The target is phosphatidylglycerophosphatase A from Bacilli.

Target sequence: MVQSSSKLHKVALERLKERGVSLEEIAELVYDLQKPYIADISMEICVENVRSVIKKREVQNTILTGIELDVLCEQGKLSSPLQEIIQEDEGLYGIDEILALSIVNVYGSIGFTNYGFLDKTKPKLISKLDDHQNKDQTHTFLDDIVGAIAAAAASRLAHDDPGISDIMK

Starting minibinder sequence: GIEDVFDELDVDDEYIKEVFREIYDIMMREAERNIRRYMYKARKVEGGDSEEEIEERAETMREGNREFNERILRNLLRAL

The two are predicted to dock like this:
């Protein structure tokens, strides 16, 4: 049976919430990314853009996959050596970043640019999820996915701004 | 930059290096185009950031994108 996009949307939001991530927290990243560039930006616009990004099937699949792996790792239920690779967030693994790129790329190269900025600055929710002092939690996929959603939503906003469109030409 | 990645991984195949230099250059040019787009937008916002703040944020964006692009290419090179 093929899962409907509206069902996957609800499940993806639920999984994020169960992992301690609210849409508002992701939208705060979007707001901070775009506030210097959009005079009338509001949190309501940012939340709507985050919701729109999460409506895409490839985004939903990435959220579900990444969270499932993080949760199974926390429970010790992955087979070795994958259990240890994900648990230690090994730099040579790289699959978490590949999944994040599938989200970042949805709205073009501006997504890559915004993601690079978030990766450098690690603001708010990103730094919270990247906190390696909490050994009881595995966020190997989640921090990348959240950053990618924010970058994609910011890029969606940037594409809808007529002034940005003129500069790109 | 990309030469540091080649040194780190002991890459000595000149054809591979030439390909990755081209990819890196394209990635960095696209990042710069987007950064300049954002700088123009920031300058248009009435009462917004000063030119110094705009330049500082743009430089942070350049650094983040350089590091991210290097990480992507490092991962691809390790797969070869």
């Amino acid at each position: 049976m093929v899962q409907s996009s509206s069902k996957l949307h609800k499940v993806a939001l639920e999984r994020l919430k169960e992992r301690g991530v609210s849409l508002e927290e992701i939208a705060e990243l979007v707001y901070d990314l775009q506030k210097p560039y959009i005079a009338d930006i509001s949190m309501e616009i940012c939340v709507e853009n985050v919701r729109s990004v999460i409506k895409k099937r490839e985004v939903q699949n990435t959220i579900l996959t990444g969270i499932e792996l993080d949760v199974l790792c926390e429970q010790g239920k992955l087979s070795s050596p994958l259990q240890e690779i994900i648990q230690e967030d090994e730099g040579l693994y790289g699959i978490d970043e590949i999944l994040a790129l599938s989200i970042v790329n949805v709205y073009g190269s501006i997504g890559f640019t915004n993601y690079g900025f978030l990766d450098k600055t690690k603001p708010k929710l990103i730094s919270k999820l990247d906190d390696h002092q909490n050994k009881d939690q595995t966020h190997t996929f989640l921090d990348d996915i959240v950053g990618a959603i924010a970058a994609a939503a910011a890029s969606r906003l940037a594409h809808d701004d007529p002034g940005i469109s003129d500069i790109m030409k | 930059g990309i030469e540091d990645v080649f040194d780190e991984l002991d890459v000595d195949d000149e054809y591979i290096k030439e390909v990755f230099r081209e990819i890196y250059d394209i990635m960095m040019r696209e990042a710069e185009r987007n950064i300049r787009r954002y700088m123009y937008k920031a300058r248009k916002v009435e009462g917004g950031d000063s030119e110094e703040e705009i330049e500082e944020r743009a430089e942070t964006m350049r650094e983040g994108n350089r590091e991210f692009n290097e990480r992507i290419l490092r991962n691809l090179l390790r797969a070869l």

The structures and outcomes described here are all model predictions, and none has been tested experimentally.

## Mutant 1: positions 68 and 78

After Phe68→Val and Arg78→Asn in the binder's third helix, predicted affinity is about the same as for the starting design, which remains the baseline. Phe68 lies against target Leu101, Phe112, Tyr115 and Gly116, whereas the smaller valine meets Tyr115 and Asp119. Asn78 gives up the arginine's contact with target Leu92. The contacts do not explain why this thinner packing is tolerated.

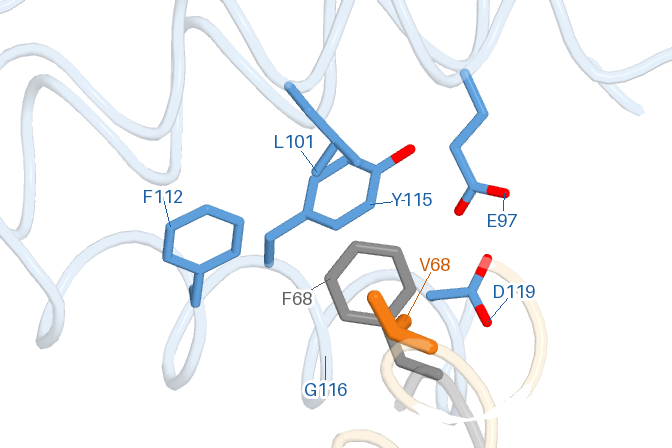
Binder Phe68→Val, with the old side chain gray and the new one orange, beside target residues including Phe112, Tyr115 and Asp119 in blue. Throughout, dashed lines are the polar contacts of just the one model drawn; the discussion ignores those that don't recur across predictions.

## Mutant 2: positions 37, 44 and 49

The mutant carrying Arg37→Tyr, Lys44→Glu and Asp49→Leu is expected to bind about as well as the baseline. In the binder's second helix, Arg37 only grazes the target, while tyrosine rests against target Ile110, Ile164 and Ile167 and hydrogen-bonds to Asp161. Binder loop residue Leu49 meets target Pro36, and position 44 makes no lasting contact either way. Extra contacts need not bring a net gain, and these substitutions are not kept.

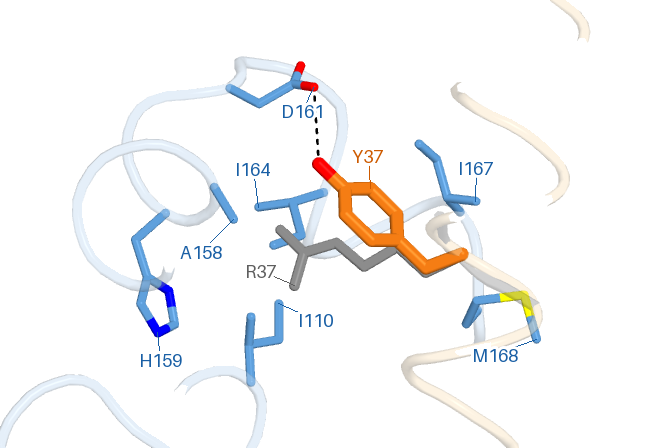
Binder Arg37→Tyr near target Ile110, Asp161, Ile164 and Ile167.

## Mutant 3: positions 37, 40 and 57

Assessed for binding, the variant with Arg37→Trp, Tyr40→Arg and Arg57→Ile is predicted to roughly match the baseline, which stays. Binder Trp37 contacts target Ile110 and Ala158, while position 40 has no steady partner. In the third helix, Ile57 still touches target Pro36 but loses the arginine's packing against Phe117 and its hydrogen bonds to target Tyr37 and the Asp32 backbone. Gains in one helix may offset losses in the other.

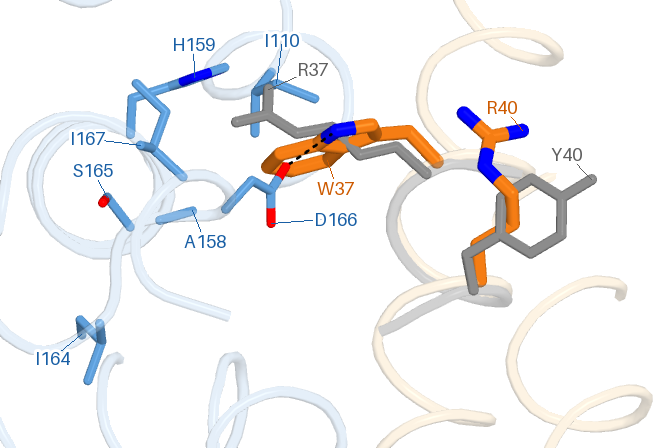
Binder Arg37→Trp and Tyr40→Arg, shown with target Ile110, Ala158, Ile164 and Ile167.

## Mutant 4: positions 37 and 68

As a result of Arg37→Tyr and Phe68→Leu, predicted affinity increases, and this mutant becomes the baseline. Binder Tyr37 again covers target Ile110, Ile164 and Ile167, a hydrophobic patch that plausibly suits an aromatic ring better than a charged arginine. Leu68 covers less than phenylalanine but retains target Phe112 and Tyr115. The same tyrosine brings no net gain in mutant 2, so its companions seem to matter, and neither substitution earns the credit alone.

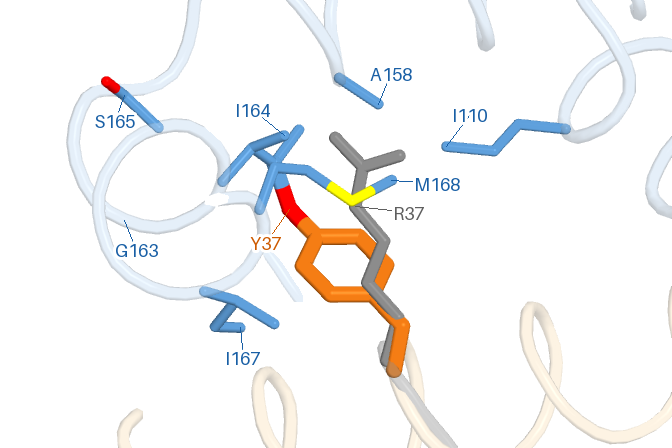
Binder Arg37→Tyr beside target Ile110, Ile164 and Ile167.

## Mutant 5: positions 42, 57 and 72

After Ala42→Asp, Arg57→Lys and Ile72→Val, computed affinity is lower, so the baseline stands. Lys57 preserves the positive charge but not the hydrogen bonds to target Tyr37 and the Asp32 backbone, which may need arginine's branched guanidinium group. The shorter Val72 scarcely reaches target Leu101 and Phe112, and Asp42 sets a charge against target Tyr37. Any of these could contribute.

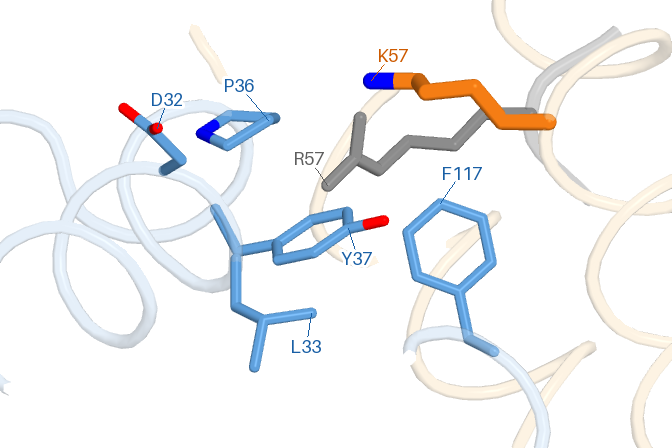
Binder Arg57→Lys near target Asp32, Pro36, Tyr37 and Phe117.

## Mutant 6: positions 40 and 65

The Tyr40→Phe and Asn65→Tyr mutant is expected to bind less avidly than the baseline and is set aside. Binder Asn65 hydrogen-bonds to the backbone of target Thr113. Tyrosine adds packing against Phe112 but forfeits that bond, perhaps a poor trade. Meanwhile, binder Tyr40 touches target Ile167 in the current baseline, and phenylalanine does not sustain that contact.

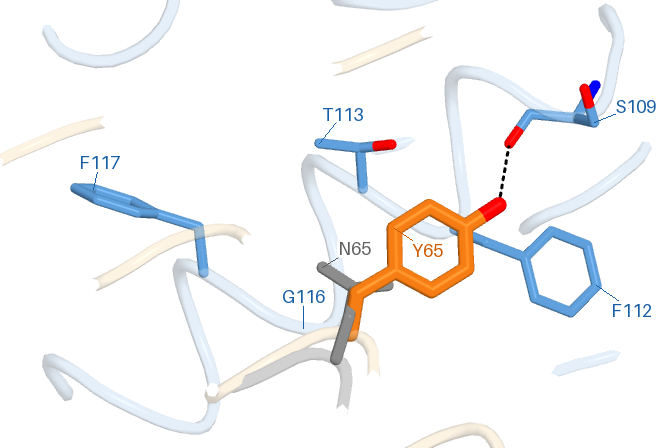
Binder Asn65→Tyr beside target Phe112 and Thr113.

## Mutant 7: positions 57, 60 and 67

When binding is modelled for Arg57→Ile, Thr60→Gln and Glu67→Gln, the variant is weaker than the baseline, which is retained. Ile57 touches target Phe117 but has no side-chain hydrogen bonds to offer, and neutral Gln67 loses the salt bridge to target Lys120. Gln60 extends to target Thr121, apparently without compensating. Arg57→Ile is tolerated in mutant 3, so its cost is either offset there or only part of the explanation here.

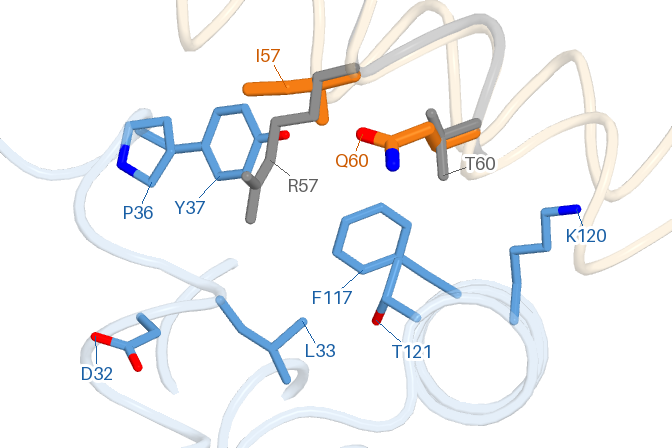
Binder Arg57→Ile and Thr60→Gln near target Asp32, Tyr37, Phe117 and Thr121.

## Mutant 8: positions 30, 37 and 78

As a result of Glu30→Ala, Tyr37→Val and Arg78→Phe, predicted affinity falls sharply, and the baseline stays. Ala30 cannot hydrogen-bond to target Ser109 as glutamate does. Val37 touches target Ile164 and Met168 but lets go of Ile110 and Ile167, and neighbouring binder Tyr38 loses its hold on target Gln34 and Ile110. Since Phe78 still meets target Leu92, the damage probably lies along the second helix.

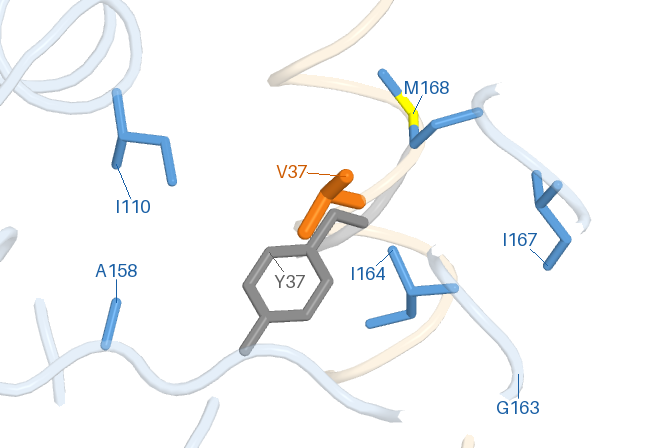
Binder Tyr37→Val with target Ile110, Ile164, Ile167 and Met168.

## Mutant 9: positions 45, 60 and 68

After Val45→Met, Thr60→Leu and Leu68→Ala, modelled affinity is lower, and none is carried forward. From a binder loop, Met45 reaches beyond target Tyr37 to Ile38 and Ala39, while Leu60 preserves contact with target Phe117. Ala68 keeps target Phe112 but loses Tyr115. Alanine may be too small for this aromatic surface, although its effect is not isolated.

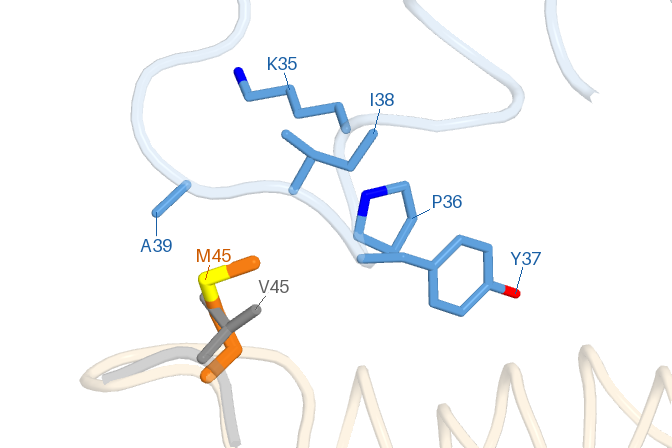
Binder Val45→Met beside target Tyr37, Ile38 and Ala39.

## Mutant 10: positions 9, 12 and 61

The mutant with Leu9→Ala, Asp12→Glu and Met61→Phe is predicted to bind more avidly than the baseline and replaces it. Binder Met61 lies against target Tyr37 and Phe117, whereas phenylalanine meets Thr113 and Phe117. Binder Arg57 also gains a hydrogen bond to the backbone of target Leu33. Packing between aromatic rings is a plausible cause, though positions 9 and 12, which lack stable target contacts, could act through the binder's fold.

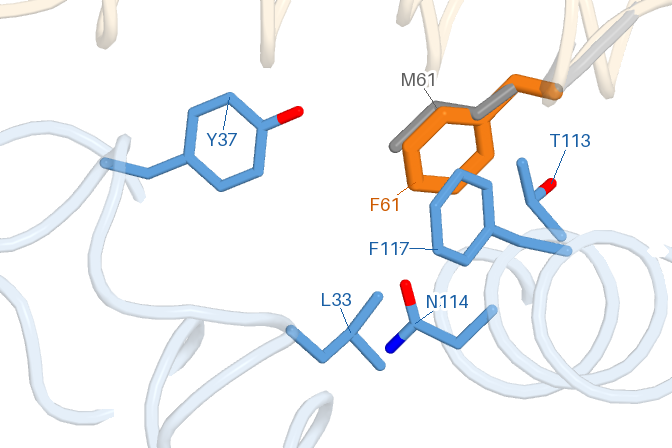
Binder Met61→Phe among target Leu33, Tyr37, Thr113 and Phe117.

## Mutant 11: positions 38 and 75

With binding computed for Tyr38→Trp and Asn75→Lys, the variant is far weaker than the baseline and is dropped. Binder Tyr38 nestles against target Tyr37 and Ile110 while hydrogen-bonding to Gln34 and Asn114. Tryptophan keeps the packing and adds target Ala158, but loses those bonds, suggesting that the hydroxyl matters more than bulk. Lys75 forms a salt bridge with target Glu97, yet binder Arg71 and Ile72 lose packing against Glu97 and Leu101, respectively.

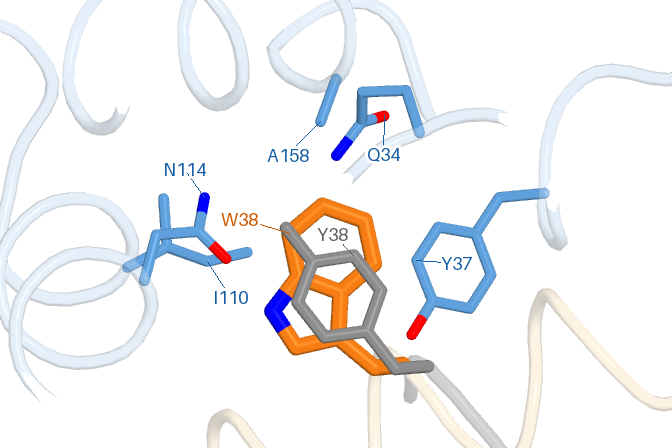
Binder Tyr38→Trp among target Gln34, Tyr37, Ile110, Asn114 and Ala158.

## Mutant 12: positions 38 and 68

As a result of Tyr38→Leu and Leu68→Met, expected affinity decreases, leaving the baseline in place. Leu38 retains target Tyr37 and Ile110 but has no polar group for Gln34 or Asn114. The salt bridge from binder Lys41 to target Asp161 also disappears. Met68 touches the same residues as leucine, making position 38 the likelier cause.

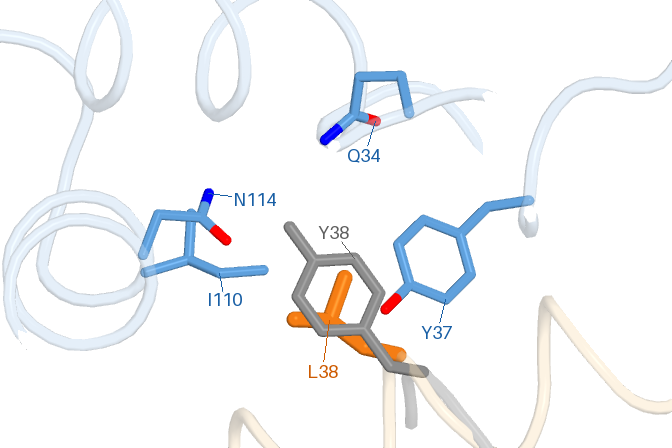
Binder Tyr38→Leu near target Gln34, Tyr37, Ile110 and Asn114.

## Mutant 13: positions 60 and 61

After Thr60→Ile and Phe61→Met, predicted affinity is lower, and the baseline is unchanged. Ile60 still meets target Phe117. Met61 shifts from target Thr113 back to Tyr37, and binder Arg57 loses its bond to the target Leu33 backbone. This reversal supports a role for Phe61, although every mutant that replaces Thr60 also fares worse.

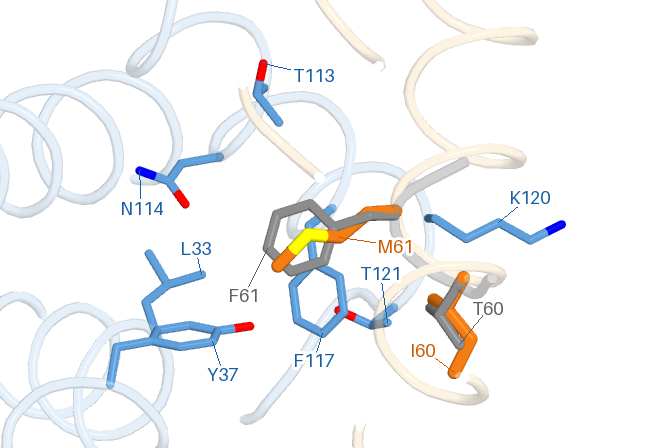
Binder Phe61→Met and Thr60→Ile with target Leu33, Tyr37, Thr113 and Phe117.

## Mutant 14: positions 38, 61 and 72

The Tyr38→Met, Phe61→Met and Ile72→Thr mutant is expected to bind far less avidly than the baseline and is discarded. Met38 keeps only target Tyr37, losing the hydrogen bonds to Gln34 and Asn114. Met61 removes the ring beside target Phe117, and small, polar Thr72 hardly reaches target Leu101 and Phe112. The large drop may reflect several sites loosening together.

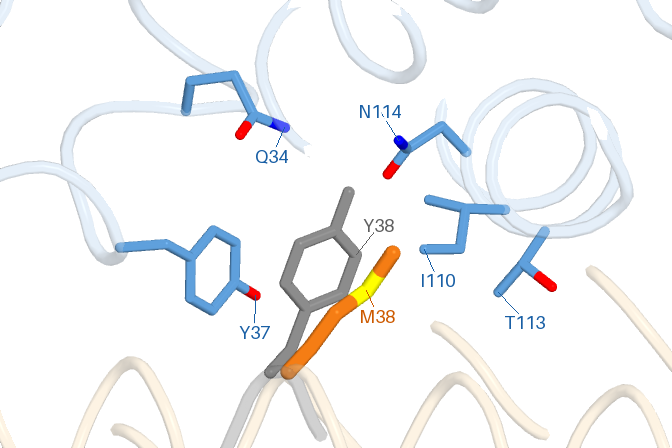
Binder Tyr38→Met beside target Gln34, Tyr37, Ile110 and Asn114.

## Mutant 15: positions 30, 63 and 72

In modelled binding, the variant with Glu30→Asp, Glu63→Asp and Ile72→Leu is about as strong as the baseline, which stays. Asp30 preserves the hydrogen bond to target Ser109, and Leu72 still lies against target Leu101 and Phe112. The shorter Asp63 loses its salt bridge to target Lys120, which may be dispensable while binder Glu67 pairs with that lysine.

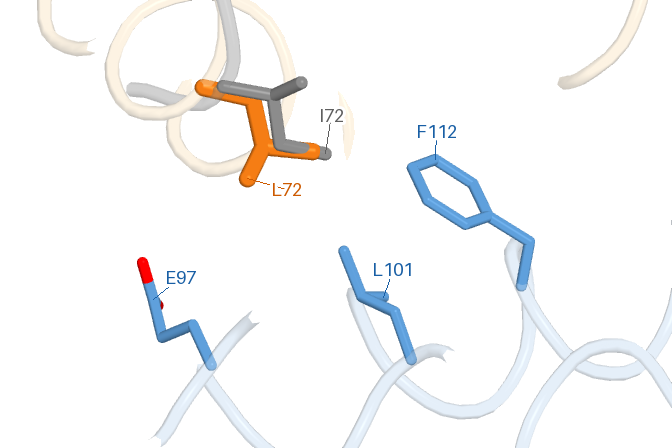
Binder Ile72→Leu near target Glu97, Leu101 and Phe112.

## The design and its lessons

The best design is mutant 10, carrying Leu9→Ala, Asp12→Glu, Arg37→Tyr, Met61→Phe and Phe68→Leu. It is predicted to bind far better than the starting design, with a confidently modelled interface.

Final sequence: GIEDVFDEADVEDEYIKEVFREIYDIMMREAERNIRYYMYKARKVEGGDSEEEIEERAETFREGNRELNERILRNLLRAL

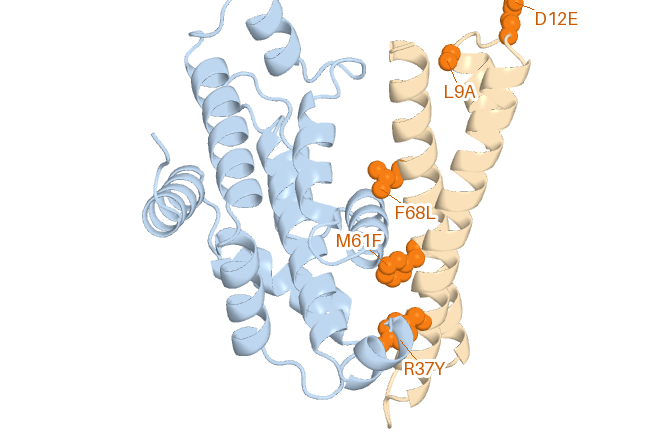
The final complex, with the target pale blue, the binder pale orange and side chains that differ from the start as orange spheres.

The binder's second and third helices carry the interface, though lessons about single positions are inferences from grouped substitutions. On the second helix, the predictions most clearly favor Tyr38, which combines packing with hydrogen bonds to target Gln34 and Asn114. They also favor an aromatic residue at 37 against target Ile164 and Ile167, and an acidic one at 30 for target Ser109. Binder Asn34, never varied, hydrogen-bonds to target Ser109 and Thr113.

On the third helix, they favor arginine at 57 and asparagine at 65 for bonds to the target backbone, and Phe61, alongside Thr60, against target Phe117. Leucine at 68 and isoleucine or leucine at 72 suit the hydrophobic surface around target Phe112, while glutamate at 67 complements target Lys120. The predictions argue against shrinking positions 37 or 72, cutting 68 down to alanine, and trading well-placed hydrogen bonds for bulk alone.